Antibody edits against a T9SS C-terminal target domain-containing protein from Ignavibacteriales

Target sequence: MRMDGNIMSIWTALIDDSQLATGIEQEQHVPSEFRLYQNYPNPFNPETTISYDLKEPAHIQLKVYNVLGLEIATLVDESKQPGNYKVTVNARHLERSREMASGVYVYRLTTGKSEAVCKMVYLK

Starting antibody Fv, with heavy (HC) and light (LC) chains each numbered sequentially: VH: QVQLVESGGGVAQPGRSLRLSCAASGFTFSKYGMHWVRQAPGKGLEWVAGINSLLDLAYYTDSVKGRFTISRDNSRSTLYLDINSLRAEDTAVYYCARFLILDGEAYRDLWGLGTLVTVSS VL: DIQVTQSPSSLSAFVGDRVTITCRASQGRDSLLNWYQQKPGRAPKLLISSAFKLGRGVPSRFTASGSGTHFTLTISSLQPEDFATYYCQQILYSQTLAFGGGTKVDIK

Structure prediction before any mutation:
């Protein structure tokens, strides 16, 4: 006799397909590693796309620097869930766009625990 | 103690080469951009070369491009300057320096005492 | 290479005088300008950053001002320990930097 209301209630609470299906779809896009990708196109003028992967929830910063180590822009500064992300960057729309010459720039992705750095080439 | 100590200076003939070293201690060397600044006797300061902490990208003043090479070894907390094809105008005290990082980083410049390079003509 | 012009190249003044040193930057927009003090036989020391912040342990009689391509360092009341050479440093976001030629301050 498996019609005991207590057993059925426990099983139903543990197996809510609507919530599991929603969670399963989000987990299918969770990356296995923290990763910062090379921008594309590179060289770029004036637009490029920077991609990155987050394995776990984190407050992230994605910043652009010149070769002297001076910050040119902050592209992302917010908390994000695990996932694959893209940011389109237009050099002409950055705060210091008038000061950006053709040359090598560096972008850096940081979390509380991790960092990654890549270089990109701007052709003005 | 937080410090930078230069070495490798001395007397050299034109056309020869020297390697200057700068030993860093008391701070996380790999987190900072590093620079060489020289000062000819009785003259002003001249920035020579820099290397950033982000990807160890090197950059130089025009007068030394092709002759000087800046490099770093983060595992030994040491900055280098390789000076090739020495000229009389390279005679100077060479300072190792950590400049300020803007945007709220510490405003704490750090300089060594310098090492003298003399190119006898 | 950028050009940074500093004037005067030297000056003499009495203790208590107000002293002004001028730096003309080759490009005024999108640049940073710092001031350094160097005493004889010593390494330079940061006085004032581009944010007009005094360096560590720097007296408040040192002030900086300026805009565009014209910048000044002012010592409001010159003291005997202010005998030194002063340098401006221009940093361009276009990835270059240079020092000015220096101003030697002698106290009479």
């Amino acid at each position: 006799m498996r019609m005991d209301g207590n057993i059925m209630s426990i099983w139903t609470a543990l197996i809510d397909d609507s919530q599991l299906a929603t969670g399963i779809e989000q987990e299918q896009h969770v990356p296995s590693e923290f990763r910062l990708y090379q921008n594309y196109p590179n060289p770029f003028n004036p637009e490029t796309t920077i991609s990155y992967d987050l394995k776990e929830p984190a407050h992230i910063q994605l910043k652009v620097y010149n070769v002297l180590g001076l910050e040119i822009a902050t592209l992302v500064d917010e908390s994000k869930q695990p996932g694959n992300y893209k940011v389109t960057v237009n050099a002409r729309h950055l705060e210091r766009s008038r000061e950006m010459a053709s040359g090598v720039y560096v972008y850096r992705l940081t979390t509380g625990k991790s960092e990654a750095v890549c270089k990109m080439v701007y052709l003005k | 103690q937080v410090q930078l100590v230069e070495s490798g200076g001395g007397v050299a003939q034109p056309g020869r080469s020297l390697r200057l070293s700068c030993a860093a201690s008391g701070f996380t060397f790999s987190k900072y951009g590093m620079h060489w600044v020289r000062q000819a006797p009785g003259k002003g300061l001249e920035w020579v070369a820099g290397i950033n902490s982000l990807l160890d990208l090197a950059y130089y003043t025009d007068s030394v491009k092709g002759r000087f090479t800046i490099s770093r070894d983060n595992s030994r907390s040491t900055l280098y300057l390789d000076i090739n094809s020495l000229r009389a105008e390279d005679t100077a005290v060479y300072y190792c320096a950590r400049f300020l990082i803007l945007d709220g980083e510490a405003y704490r410049d750090l300089w060594g005492l310098g090492t003298l390079v003399t190119v006898s003509s | 290479d950028i050009q940074v012009t500093q004037s005067p190249s030297s000056l003499s003044a009495f203790v208590g005088d107000r002293v002004t040193i001028t730096c003309r930057a080759s490009q005024g927009r999108d640049s940073l300008l710092n001031w350094y003090q160097q005493k004889p036989g010593r390494a330079p020391k940061l006085l004032i950053s581009s944010a007009f912040k005094l360096g560590r342990g720097v007296p408040s009689r040192f002030t900086a001002s300026g805009s565009g391509t014209h910048f000044t360092l002012t010592i409001s009341s010159l003291q005997p320990e202010d005998f030194a050479t002063y340098y401006c440093q221009q940093i361009l976001y276009s990835q270059t930097l240079a020092f000015g030629g220096g101003t030697k301050v002698d106290i009479k």

Every structure here, and every verdict on whether an edit helps, harms or preserves binding, is computed rather than measured.

1. Were the binder to carry LC L92E + LC Y93F, how would it fare against the starting design? Likely worse, with no reliable pose. In CDR-L3, LC Leu92 only grazes the target, but LC Tyr93 packs against target Leu70, Ile72, Arg96 and Glu99 and hydrogen-bonds to Arg96 and, through its backbone, Asn66. Losing the tyrosine hydroxyl or adding a charge could each be costly; this pair cannot separate them.

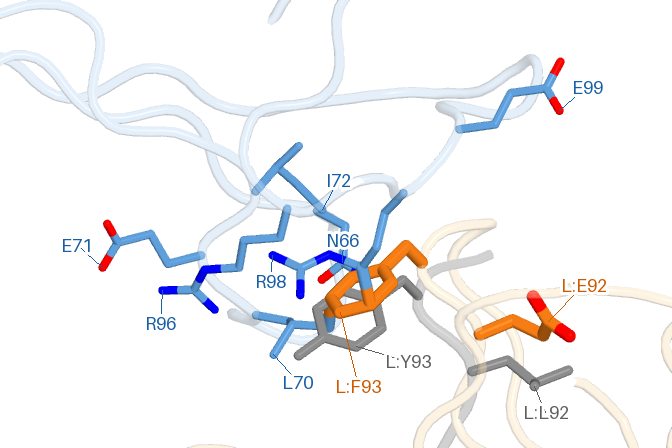
LC L92E + LC Y93F near target Asn66, Leu70, Arg96 and Glu99, with old side chains gray, new ones orange and target residues blue. Each close-up shows one of several predicted models, with close polar atoms joined by dashes; the discussion ignores those that don't recur across predictions.

2. Is the binder worse after LC Q95S? No, it is predicted to bind better, and becomes the current lead. In CDR-L3, LC Gln95 packs against target Asn66 and Val67 and hydrogen-bonds to the Val104 backbone. Serine instead hydrogen-bonds to Asn66. LC Ile91 gains packing on target Leu70, while HC Asn52 and Leu57 lose theirs on Val67. A short polar side chain may fit this loop more comfortably.

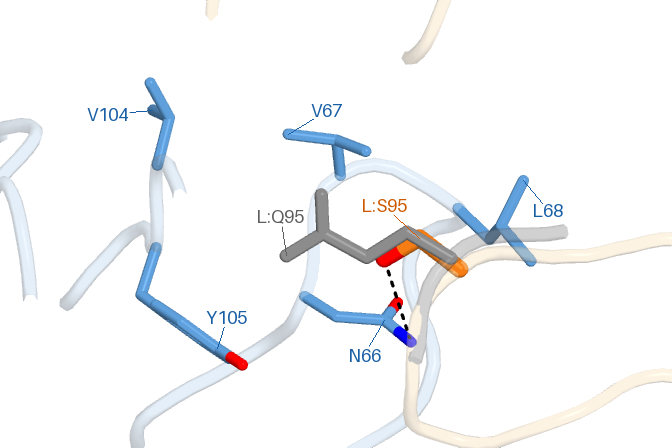
LC Q95S beside target Asn66, Val67 and Val104.

3. If we swap in LC R29I, does the binder hold the target any differently? Yes, its predicted hold is far weaker, and no dependable pose emerges. LC Arg29, in CDR-L1, only brushes target Glu99, so the contacts do little to explain the drop.

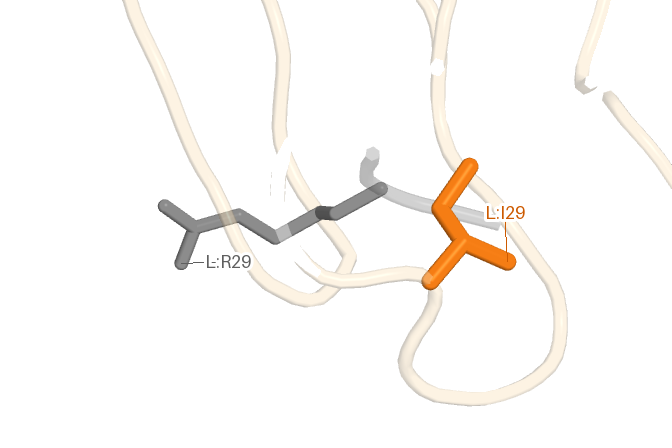
LC R29I, with no target residue close enough to draw.

4. Is HC L55I + LC L92T bad news for binding? Neither good nor bad, by prediction, so the lead stays. In CDR-H2, HC Leu55 packs against target Val106, Val117, Cys118 and Lys119; isoleucine keeps only Val106 and Lys119. Meanwhile, the LC Thr92 backbone hydrogen-bonds to target Asn66, HC Leu57 gains packing on Val67 and Val104, and LC Leu97 on Leu68. Gains and losses may cancel.

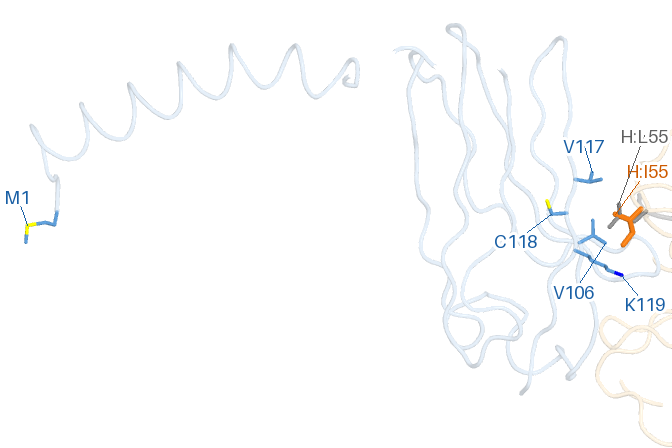
HC L55I beside target Val106, Val117, Cys118 and Lys119.

5. Is the LC L92I variant a weaker or stronger partner? Far weaker, the modelling suggests, with no trustworthy pose. LC Leu92 merely skims target Asn66, Leu68 and Leu70, so lost packing is an unlikely cause. Isoleucine's hydrophobic bulk, closer to the backbone, may disturb CDR-L3.

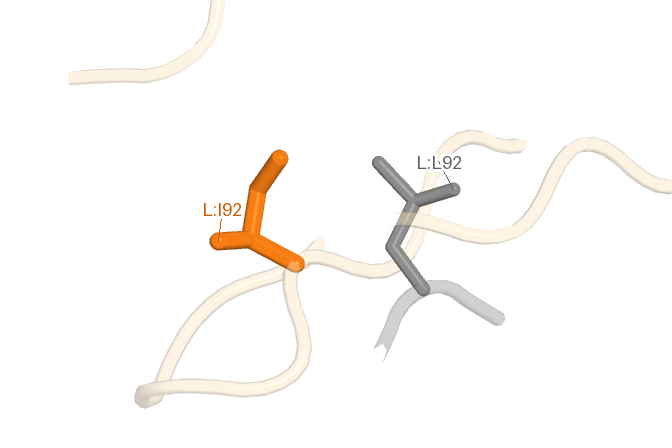
LC L92I, with no target residue within drawing range.

6. With HC L55S, how would the binder fare against the current lead? Likely far worse, and the model cannot place it reliably. Serine is small and polar, and probably cannot replace leucine's cover over the target strands at Val106 and Val117 to Lys119.

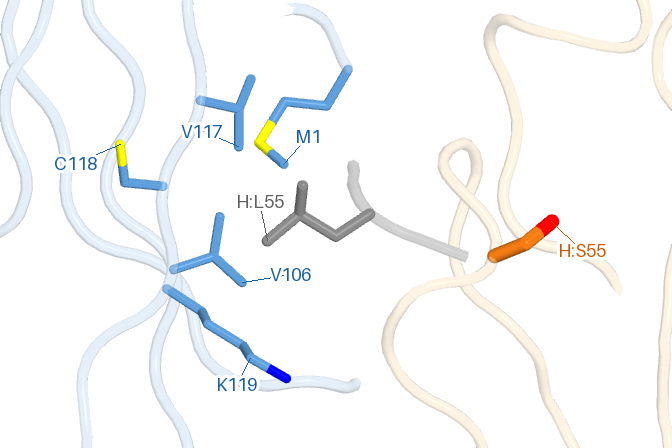
HC L55S laid onto the earlier design's pose, beside target Val106, Val117, Cys118 and Lys119.

7. Does LC L92S make a worse binder? No, predicted binding improves, and this becomes the current lead. Where leucine made only glancing contacts, LC Ser92 hydrogen-bonds through its backbone to target Asn66, as threonine did. A small polar residue may let CDR-L3 settle against the target loop.

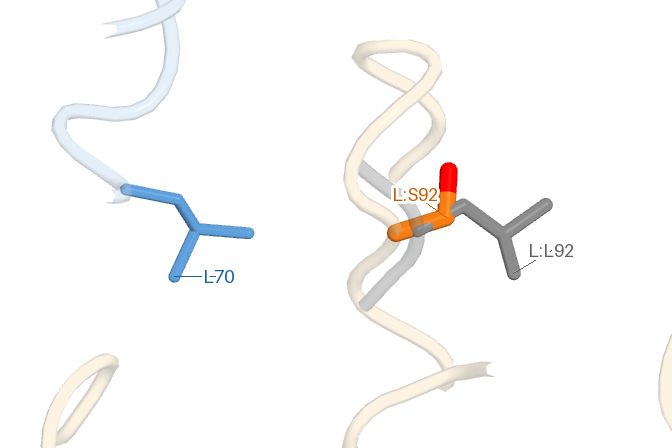
LC L92S near target Leu70.

8. If we swap LC R29I into this new lead, does its hold change? Yes, the computed hold is again far weaker, without a credible pose. LC Arg29 has no steady target contact here, so any role it plays is probably indirect.

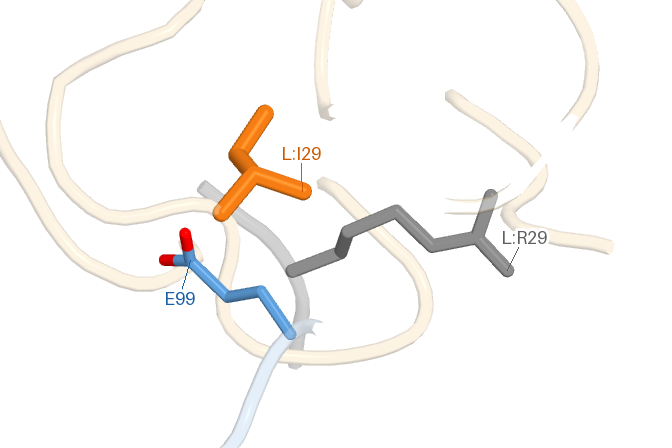
LC R29I near target Glu99.

9. Is LC R29I + LC L33F bad news for binding? Yes, very bad by prediction. LC Ile29 just brushes target Arg98 and Glu99, and position 33, also in CDR-L1, makes no steady contact before or after. Elsewhere, HC Leu55 loses packing on target Val106 and LC Leu32 on Leu70, suggesting a disturbance that spreads across the interface.

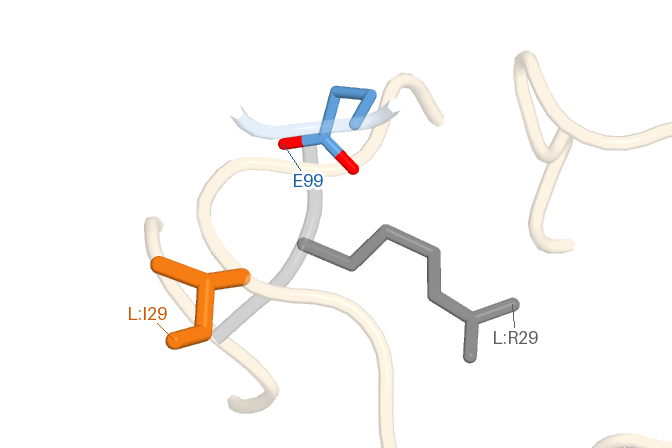
LC R29I near target Glu99.

10. Is HC L57F + HC Y59H a weaker or stronger partner? Much weaker in the prediction, with no convincing pose. In CDR-H2, HC Leu57 lightly touches target Val67, Val104, Val106 and Lys119, while HC Tyr59 packs against Val67 and Leu68. Phenylalanine may crowd the site, or the smaller, more polar histidine may cover it poorly; neither is tested alone.

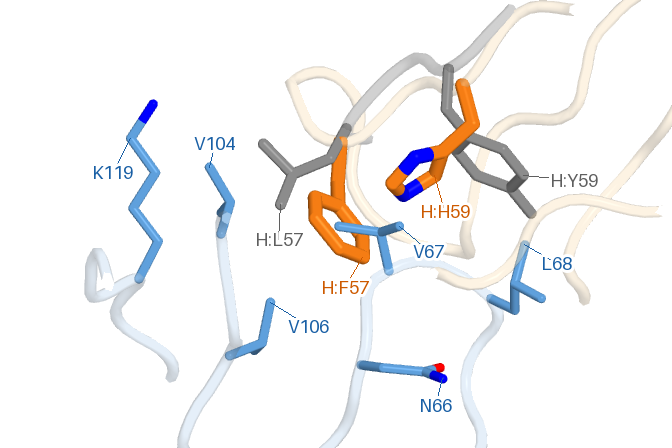
HC L57F + HC Y59H laid onto the earlier design's pose, near target Val67, Leu68, Val104 and Val106.

11. Were the binder to carry HC R108Y + LC R29I, how would it fare? Likely better, and both edits enter the current lead. Neither position contacts the target steadily, before or after. However, HC Phe99 and Ile101 now pack against target Leu68 and Gly69 respectively, and LC Ser95 regains its hydrogen bond to Asn66, while LC Ile91 loses its packing on Leu70. Since LC R29I alone fares badly on the same lead, HC Tyr108 seems to make the difference, perhaps by reshaping its loop, CDR-H3. It is never tried without LC Ile29.

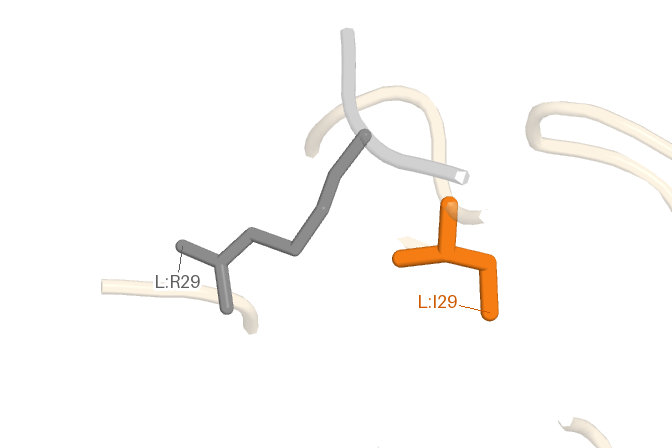
LC R29I with the earlier binder laid onto the variant's pose, and no target residue close enough to draw.

12. Is the binder worse after LC S92Y? Yes, it is expected to bind worse. In this lead LC Ser92 only grazes the target. Tyrosine packs against target Arg98 and HC Ala106 gains contact with Leu70, but the pose shifts. LC Asp30 loses its salt bridge to target Arg96, though it also escapes the like charge of Glu99, and LC Tyr93 loses its backbone hydrogen bond to Asn66. The ring seems too large for the earlier arrangement.

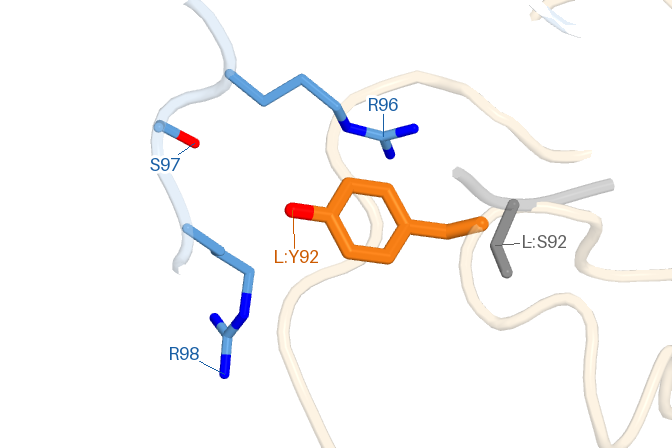
LC S92Y beside target Arg96, Ser97 and Arg98.

13. If we swap in HC N52R + LC L97P, does the hold change? Yes, it is predicted to weaken greatly, leaving no reliable pose. HC Asn52, in CDR-H2, hydrogen-bonds to the target Val67 backbone, while LC Leu97 has no steady contact. Arginine may be too long for that bond, or proline may distort CDR-L3; the blame cannot be assigned.

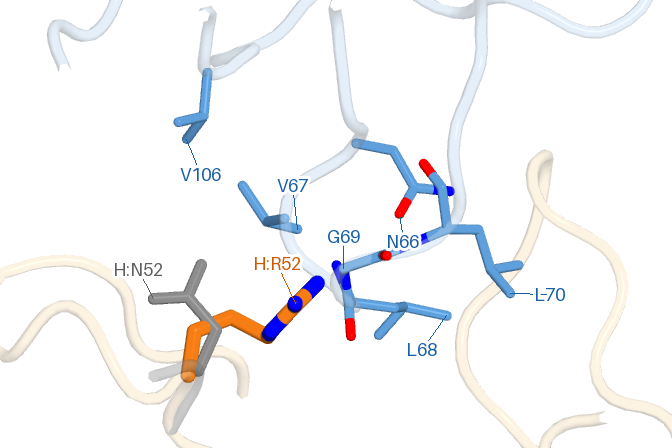
HC N52R laid onto the earlier design's pose, beside the target loop from Asn66 to Leu70.

14. Is HC D56N + LC D30N bad news for binding? Neither good nor bad, computationally, so neither edit is kept. HC position 56, in CDR-H2, makes no steady contact either way. LC Asn30 gives up the salt bridge to target Arg96, but trades likely repulsion from Glu99 for packing and a backbone hydrogen bond there. LC Ile29 also packs against Glu99. The exchange may simply be even.

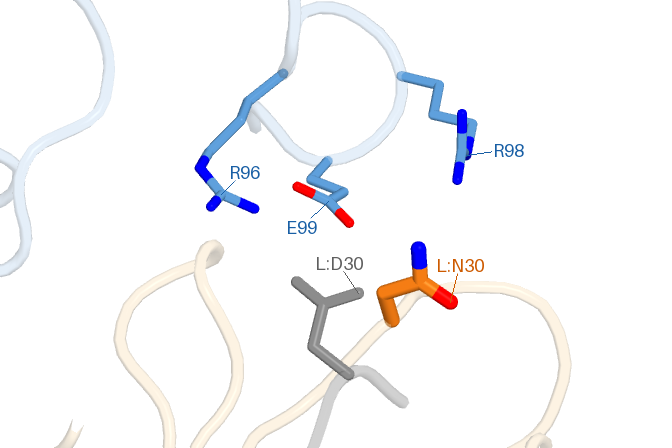
LC D30N beside target Arg96, Arg98 and Glu99.

15. Is HC D103P a weaker or stronger partner? Apparently neither, in the prediction, and the lead is unchanged. Neither aspartate nor proline at this CDR-H3 position touches the target steadily, which may explain the tolerance.

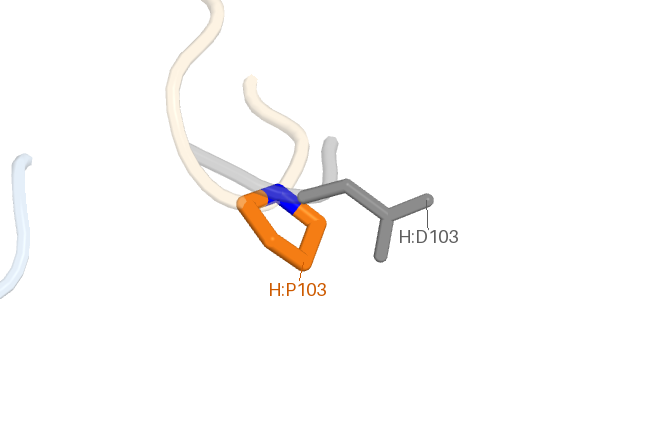
HC D103P, with no target residue near enough to show.

The best design is the lead from round 11, carrying HC R108Y + LC R29I + LC L92S + LC Q95S. It is predicted to bind far better than the start, with a confidently modelled interface.

Final sequence: VH: QVQLVESGGGVAQPGRSLRLSCAASGFTFSKYGMHWVRQAPGKGLEWVAGINSLLDLAYYTDSVKGRFTISRDNSRSTLYLDINSLRAEDTAVYYCARFLILDGEAYYDLWGLGTLVTVSS VL: DIQVTQSPSSLSAFVGDRVTITCRASQGIDSLLNWYQQKPGRAPKLLISSAFKLGRGVPSRFTASGSGTHFTLTISSLQPEDFATYYCQQISYSSTLAFGGGTKVDIK

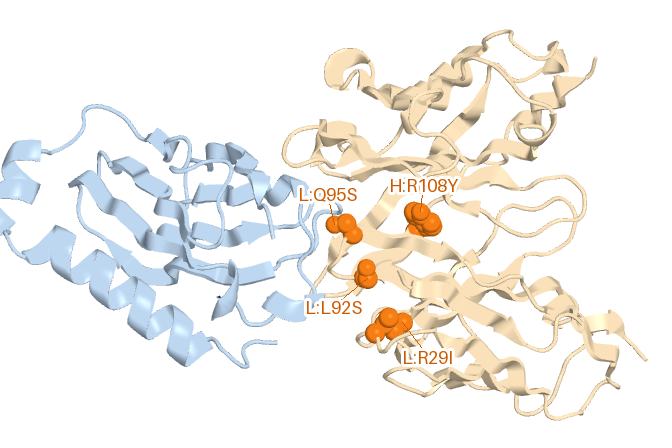
The final complex, with the target pale blue, the binder pale orange and side chains that differ from the start as orange spheres.

The predictions favor a binder that grips the target's Asn66 to Leu70 loop and covers the neighbouring strands. The strands suit hydrophobic side chains: HC Leu54 on target Tyr65 and Val106, and HC Leu55 on Val106 and Val117 to Lys119. The loop takes packing from HC Tyr59, Phe99 and Ile101, and hydrogen bonds from the short polar HC Asn52 and LC Ser95. LC Tyr93 supplies both, linking the loop to target Arg96 and Glu99.

The predictions also favor a small polar residue at LC 92, while LC 30 appears to accept aspartate or asparagine. They argue against isoleucine or tyrosine at LC 92, serine at HC 55, and LC Ile29 without HC Tyr108. Replacing HC Asn52, HC Tyr59 or LC Tyr93 looks risky, though each is changed only alongside another edit.